# Designing a minibinder against PurS, replacement by replacement

A proline at the start of a helix is the landmark of this site on PurS, a subunit of bacterial phosphoribosylformylglycinamidine synthase. A loop precedes it, and an arginine lies farther along the helix. All structures and binding outcomes here come from computation, and none has been measured.

Target: MARVVVDVMLKPEILDPQGQAIAGACSRLGFEGIEQVRQGKRFEVEVEGAVDEAKLADVRRLAETLLANTVIEEYSVRVED

Starting binder, 87 residues: SLEFLLNHYAESLREAQYPNWSEFAEDFPEAILEVVERYAAEDEGSEERRERIRELGRDFKERYESEDDPEEVADGLEELAERVAAQ

Predicted complex (target, then binder):
């Protein structure tokens, strides 16, 4: 059993209003030096057997079709030991 | 599109409702207004259309700047997306 992690974030050029609101609240609550906050999603994909290149390609296709909206989001994929 | 993005923000808000939403609830509508104003400035339509879009953003901010229920705010975002699409 192996785990592949997919992190999904808004592209840097897309505003994150929840993150922006959190950063604004940080100033009021006395957290200084907080310039920006951006949120994302982490997906943990459990797969049977070893993770070879074919399996990684399958997970990338999964990310592009079901996990990320690639018009406004980007993703990264890594194998977790 | 702005409609698509606003609907995405609504979905994101429902999925990641932080337990202390009330601490930053007043800042969120202002951040949405910034998004709307940025898209209006880049809109290729008439100045009348751009001003109608900006007015929708200001109305959203006024309507929701005192709203502490994130589900109501997410509903408001979907409504805003529909109104922007109708312009």
């Amino acid at each position: 059993m192996a785990r592949v992690v997919v992190d999904v974030m808004l592209k840097p050029e897309i505003l994150d209003p929840q993150g922006q609101a959190i950063a604004g609240a940080c100033s009021r609550l006395g957290f200084e030096g907080i310039e920006q906050v951006r949120q994302g999603k982490r997906f943990e994909v459990e797969v049977e057997g070893a993770v070879d290149e074919a399996k990684l390609a399958d997970v990338r296709r999964l990310a592009e079709t079901l996990l990320a909206n690639t018009v406004i989001e980007e993703y990264s994929v890594r194998v977790e030991d | 599109s702005l409609e698509f993005l606003l609907n995405h923000y609504a979905e994101s808000l429902r999925e990641a409702q932080y337990p202390n939403w009330s601490e930053f609830a007043e800042d969120f509508p202002e951040a949405i207004l910034e998004v709307v104003e940025r898209y209006a400035a880049e809109d290729e339509g008439s100045e009348e259309r751009r001003e109608r879009i900006r007015e929708l953003g200001r109305d959203f901010k006024e309507r929701y700047e005192s709203e502490d229920d994130p589900e109501e705010v997410a509903d408001g975002l979907e409504e805003l997306a529909e109104r922007v699409a109708a312009q």

The proline is PurS P17, and the binder meets the site with two helices and their connecting loop. Each variant is compared with the parent, meaning the best design so far. Replacements are always in the binder, and target residues are marked PurS.

## L13H, E34N and R38K

L13, in the first helix, touches PurS Q18 and hydrogen-bonds to it through the backbone. In the second helix, E34 and R38 lie against PurS L15, and E34 also bonds to PurS Q20.

The modelled interface deteriorates. H13 still bonds to PurS Q18 and K38 keeps its contact, but N34 hardly reaches either partner. The shorter reach may matter, though the three effects can't be separated.

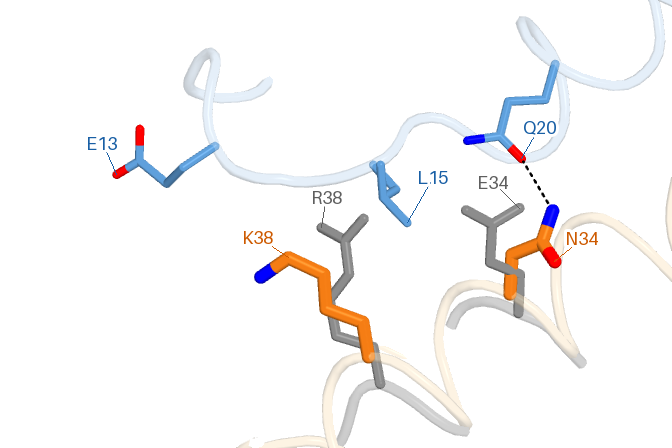
E34N and R38K near PurS E13, L15 and Q20, with old side chains gray, new ones orange and target residues blue. Each close-up shows one of several predicted models, with close polar atoms joined by dashes; the discussion ignores those that don't recur across predictions.

## A31E

A31, in the second helix, sits against PurS P17 and Q20. Glutamate here is expected to hurt badly, and the variant has no reliably modelled binding position. A space that suits a methyl group probably can't take a longer, charged side chain.

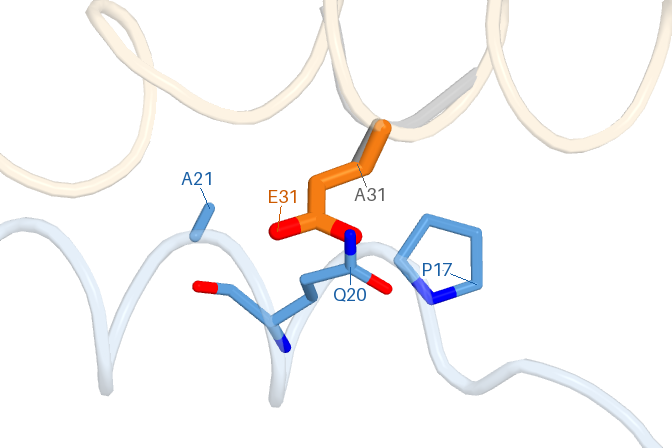
A31E laid onto the parent's pose, beside PurS P17, Q20 and A21.

## E26V

E26, also in the second helix, makes a salt bridge with PurS R28. Its replacement is predicted to be harmless, but the parent stays. Valine only grazes the arginine, so this bridge looks dispensable, perhaps because binder D27 offers another.

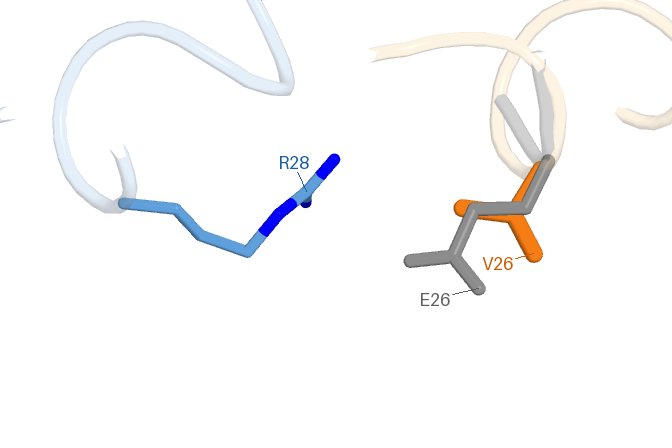
E26V beside PurS R28.

## L13Q, E23I and D27N

L13 contacts PurS Q18, the backbone of E23 bonds to PurS R28, and D27 touches PurS A21 while pairing with that arginine.

Together the replacements give a predicted loss. Q13 bonds to PurS Q18 and I23 adds contact with PurS L29, but neutral N27 gives up the salt bridge, and binder S12 loses its bond to PurS Q18. Either loss could contribute.

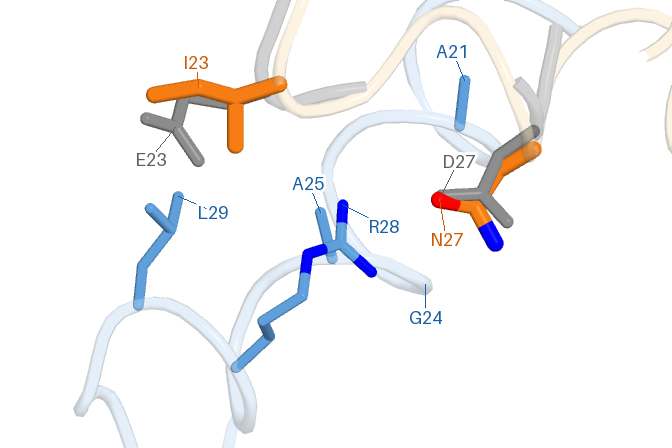
D27N and E23I near PurS A21, G24, A25, R28 and L29.

## F4M

F4, early in the first helix, rests on the loop residues PurS N69 and I72. The modelled interaction gets stronger, and this variant becomes the parent.

Methionine contacts PurS V71 instead, and its flexible chain may fit this hydrophobic patch better than a rigid ring. Hydrogen bonds also shift elsewhere, with binder Y18 moving from PurS Q39 to Q18, so the benefit need not be local.

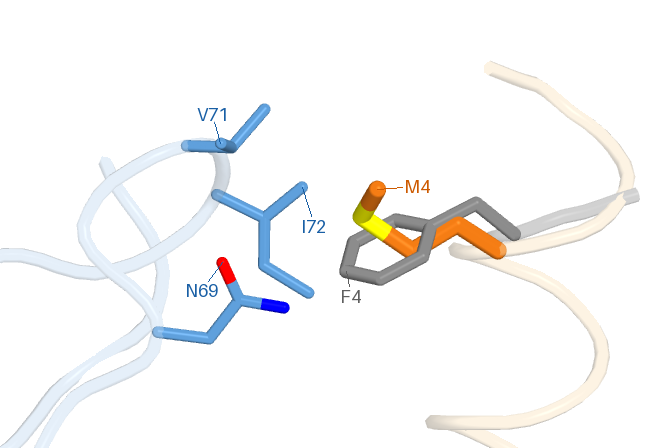
F4M beside PurS N69, V71 and I72.

## F24L

In the new parent, F24 of the second helix lies against PurS A21 and I22. Leucine is expected to help and is carried forward.

It touches the same two residues while a few contacts elsewhere disappear, so the contacts don't explain the gain. Leucine may simply fit this helix face more comfortably.

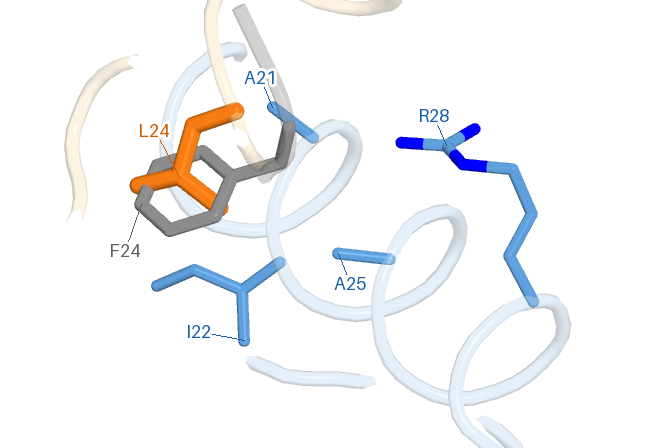
F24L near PurS A21, I22, A25 and R28.

## F28Y

F28, a helical turn further on, covers PurS P17 and Q18. The modelled interface holds about level, and the parent stays. Tyrosine keeps both contacts and adds PurS A21, so there seems to be room for a hydroxyl but little reward for it.

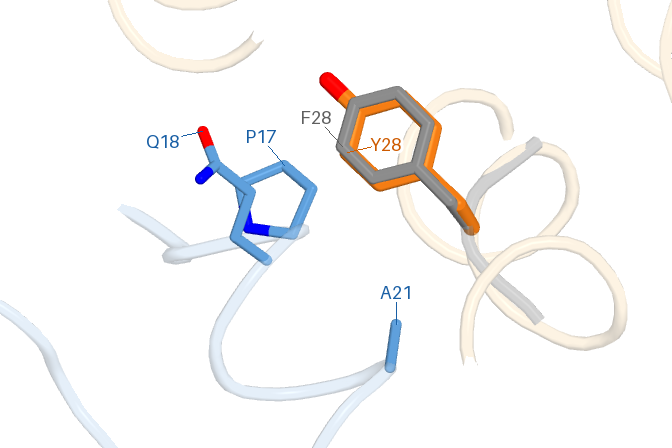
F28Y against PurS P17, Q18 and A21.

## A25R

Binder A25, in the second helix, has no lasting contact with the target. Arginine is predicted to be harmless and is not kept. It finds no partner either, and the bridge from E26 to PurS R28 vanishes, again at no apparent cost.

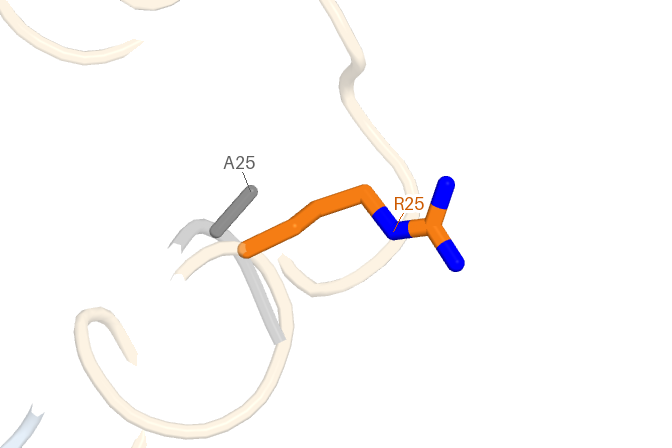
A25R, with no target residue close enough to draw.

## Y39V

Y39 lies late in the second helix, off the interface. Predicted binding is essentially unchanged, as is the parent. Valine also stays clear of PurS, which probably explains the indifference.

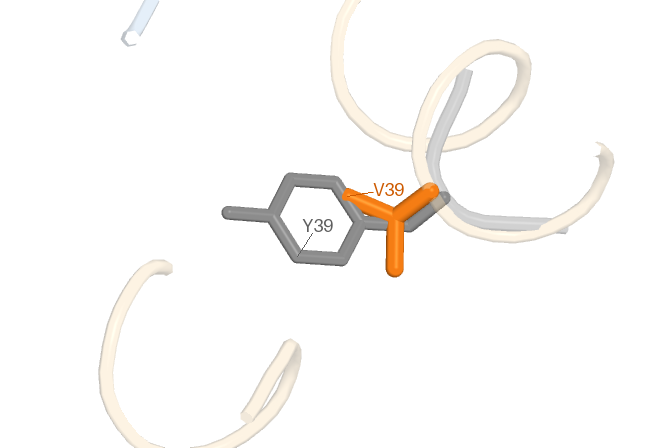
Y39V, with no target residue near enough to show.

## F28Y, P29A and I32V

F28 contacts PurS P17 and Q18, I32 also touches that proline, and binder P29 has no steady partner. The combination is a predicted gain, and all three replacements enter the parent.

Y28 adds PurS A21, V32 keeps the proline contact, and A29 stays off the target. Since F28Y alone made no difference, the gain seems to need at least one of the others. Alanine might steady the helix, or valine might ease the fit.

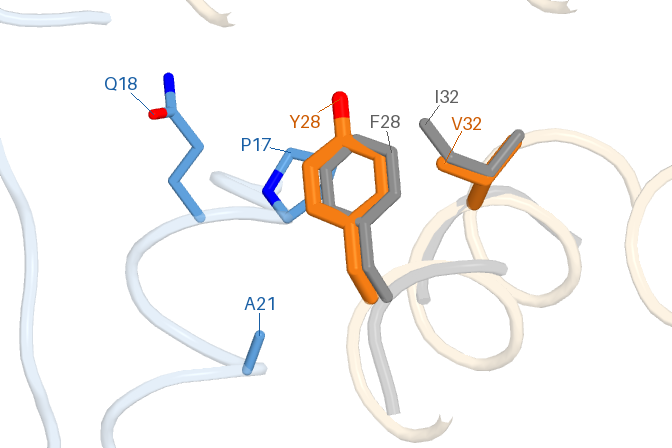
F28Y and I32V near PurS P17, Q18 and A21.

## L24E, V35W and R38I

L24 covers PurS A21 and I22, while V35 and R38 both meet PurS L15. The modelled interface deteriorates sharply.

E24 loses PurS I22 and I38 leaves the target, although W35 reaches both PurS I14 and L15. Charge on a hydrophobic patch is a plausible cause, but so is crowding by tryptophan.

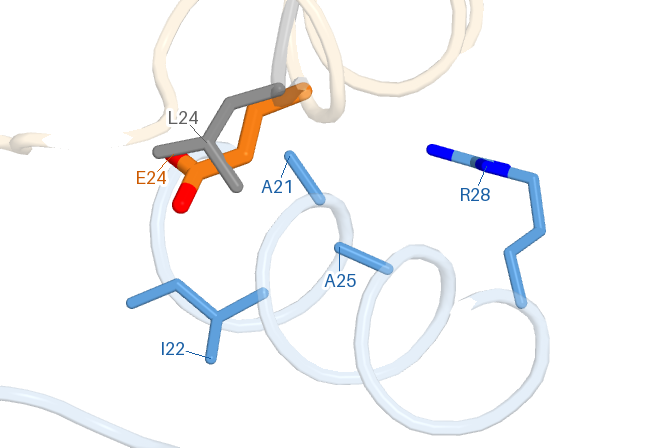
L24E near PurS A21, I22, A25 and R28.

## Y28L, A31W and R38K

Y28 and A31 flank PurS P17, and R38 leans on PurS L15. The predicted loss is large, and no trustworthy pose emerges. Given A31E, bulk at position 31 is the natural suspect, though this variant doesn't isolate it.

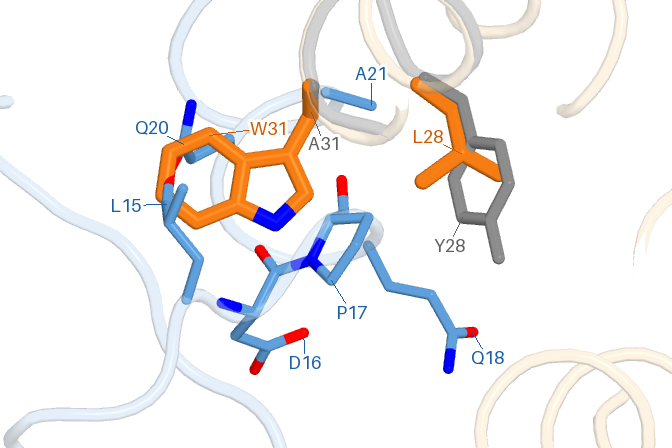
Y28L and A31W laid onto the parent's pose, near PurS L15, P17, Q18, Q20 and A21.

## V35K

V35 makes a hydrophobic contact with PurS L15. Lysine is predicted to be very harmful. It makes no steady contact, and binder R38 loses hold of the same leucine, suggesting that this spot needs nonpolar cover.

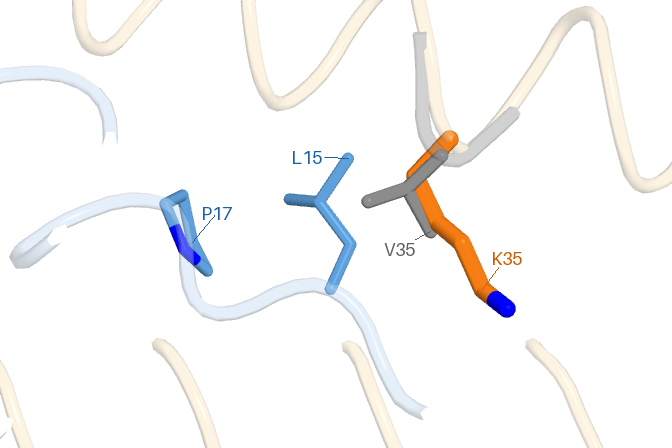
V35K beside PurS L15 and P17.

## E34F

E34 touches PurS L15 and hydrogen-bonds to PurS Q20. The modelled interaction stays about as strong, so the parent is retained. Phenylalanine keeps the leucine contact without the bond, which suggests that reaching the leucine can be enough.

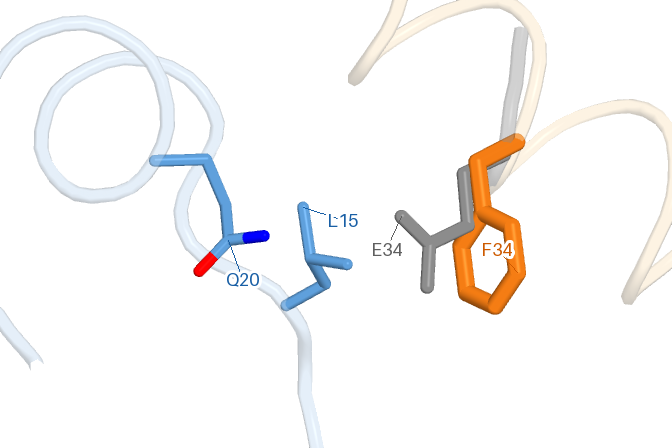
E34F beside PurS L15 and Q20.

## E23Y, Y28L and E34V

In this parent, E23 has a backbone bond and a salt bridge to PurS R28. Y28 spans PurS P17, Q18 and A21, and E34 meets PurS L15 and Q20. This set is expected to hurt.

Y23 trades the bridge for contact with PurS L29, L28 loses PurS A21, and V34 only brushes PurS L15. Several small losses may be adding up.

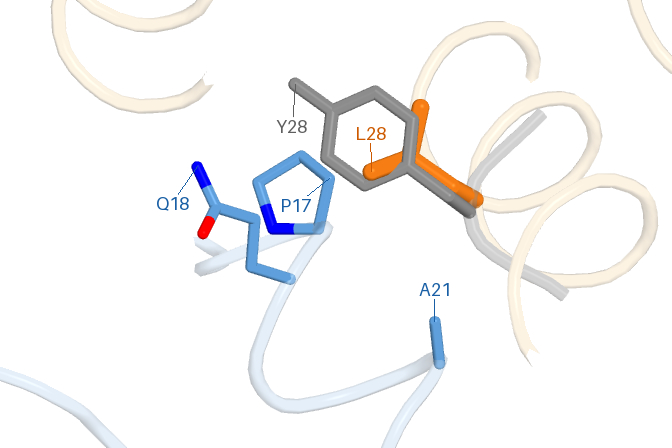
Y28L near PurS P17, Q18 and A21.

## L24A

L24 fills the space against PurS A21 and I22. With alanine, the modelled interaction gets much weaker. A24 loses the isoleucine and scarcely reaches PurS A21. Taken with F24L, this points to a preferred size, with alanine leaving a gap.

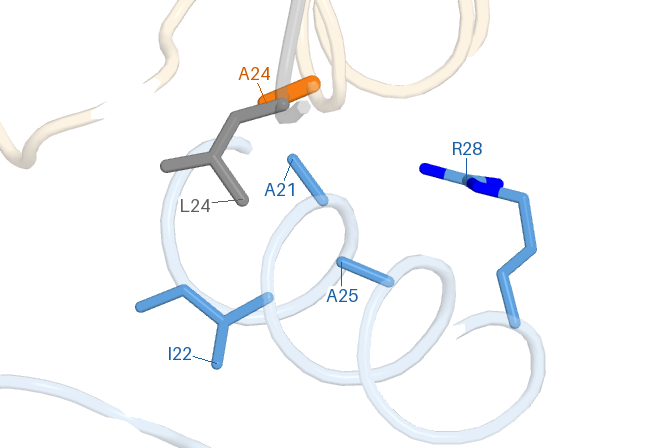
L24A near PurS A21, I22, A25 and R28.

## M4Q, Y18V and V35Y

M4 touches PurS V71 and V35 touches PurS L15. The binder's loop residue Y18 bonds to PurS Q18 and lies against it and PurS I22. The result is a large predicted loss.

Q4 leaves the target, V18 keeps PurS Q18 but loses I22, and Y35 still meets the leucine. Lost hydrophobic contact in separate places is a likely reason, with no single replacement to blame.

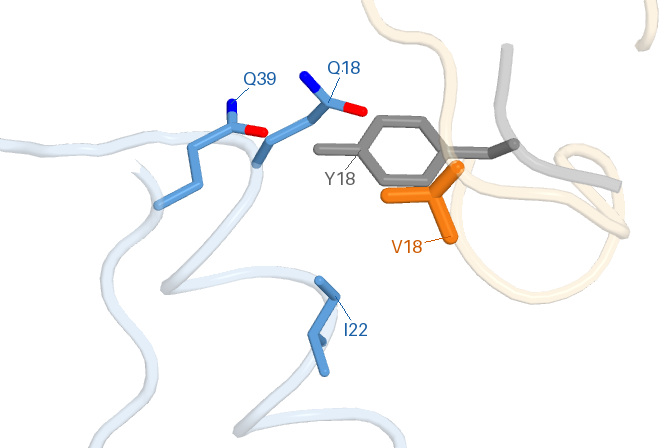
Y18V near PurS Q18, I22 and Q39.

## A16G

A16, in the binder's loop, has only glancing contact with PurS Q18. Glycine is expected to hurt considerably. It makes no steady contact, but so small a change hardly explains the outcome. Added flexibility may unsettle the loop that carries Y18.

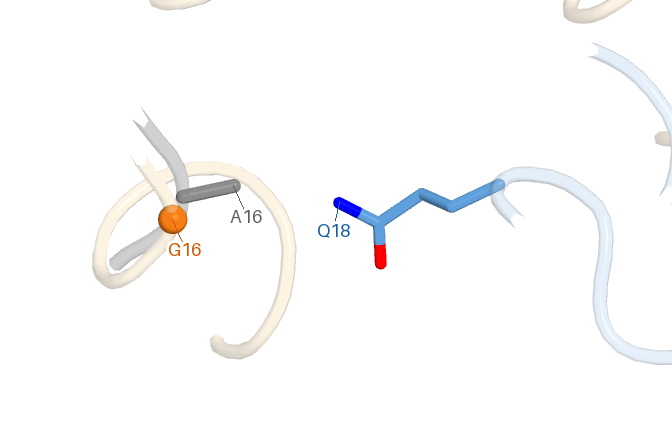
A16G beside PurS Q18.

## Y9W

Y9, in the first helix, rests on PurS P17 and hydrogen-bonds to the backbone of PurS L15. The modelled interface deteriorates markedly. Tryptophan keeps the proline contact but loses the bond, so the precisely placed hydroxyl probably matters, although extra bulk may also interfere.

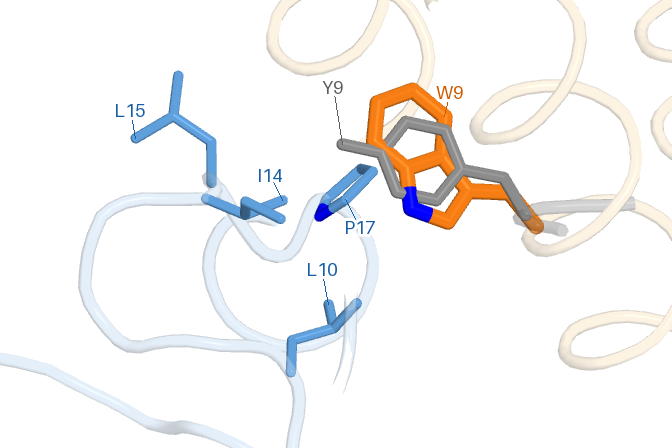
Y9W near PurS L10, I14, L15 and P17.

## What this target wants from a binder

The best design carries F4M, F24L, F28Y, P29A and I32V. It has a confidently modelled interface and is predicted to bind far better than the start.

Final binder: SLEMLLNHYAESLREAQYPNWSELAEDYAEAVLEVVERYAAEDEGSEERRERIRELGRDFKERYESEDDPEEVADGLEELAERVAAQ

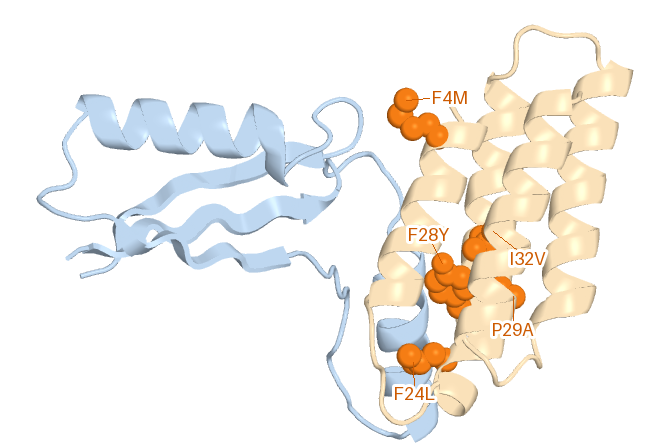
The final complex, with PurS pale blue, the binder pale orange and side chains that differ from the start as orange spheres.

The predictions favor a close fit around PurS P17: tyrosine at binder position 9 to bond with the PurS L15 backbone, an aromatic ring at 28 and a small alanine at 31. A29 and V32 are favored as part of a set with Y28. The hydrophobic contacts are best made by leucine at 24 against PurS A21 and I22, valine at 35 against PurS L15 and methionine at 4 against PurS V71.

In the loop, the predictions favor alanine at 16. Keeping Y18 against PurS Q18 and I22, and D27 paired with PurS R28, is sensible but less certain, since both change only in combinations. Positions 25, 26 and 39 look tolerant, and 34 accepts glutamate or phenylalanine.

The modelled outcomes argue against large or charged side chains at 31, lysine at 35, alanine at 24, glycine at 16 and tryptophan at 9.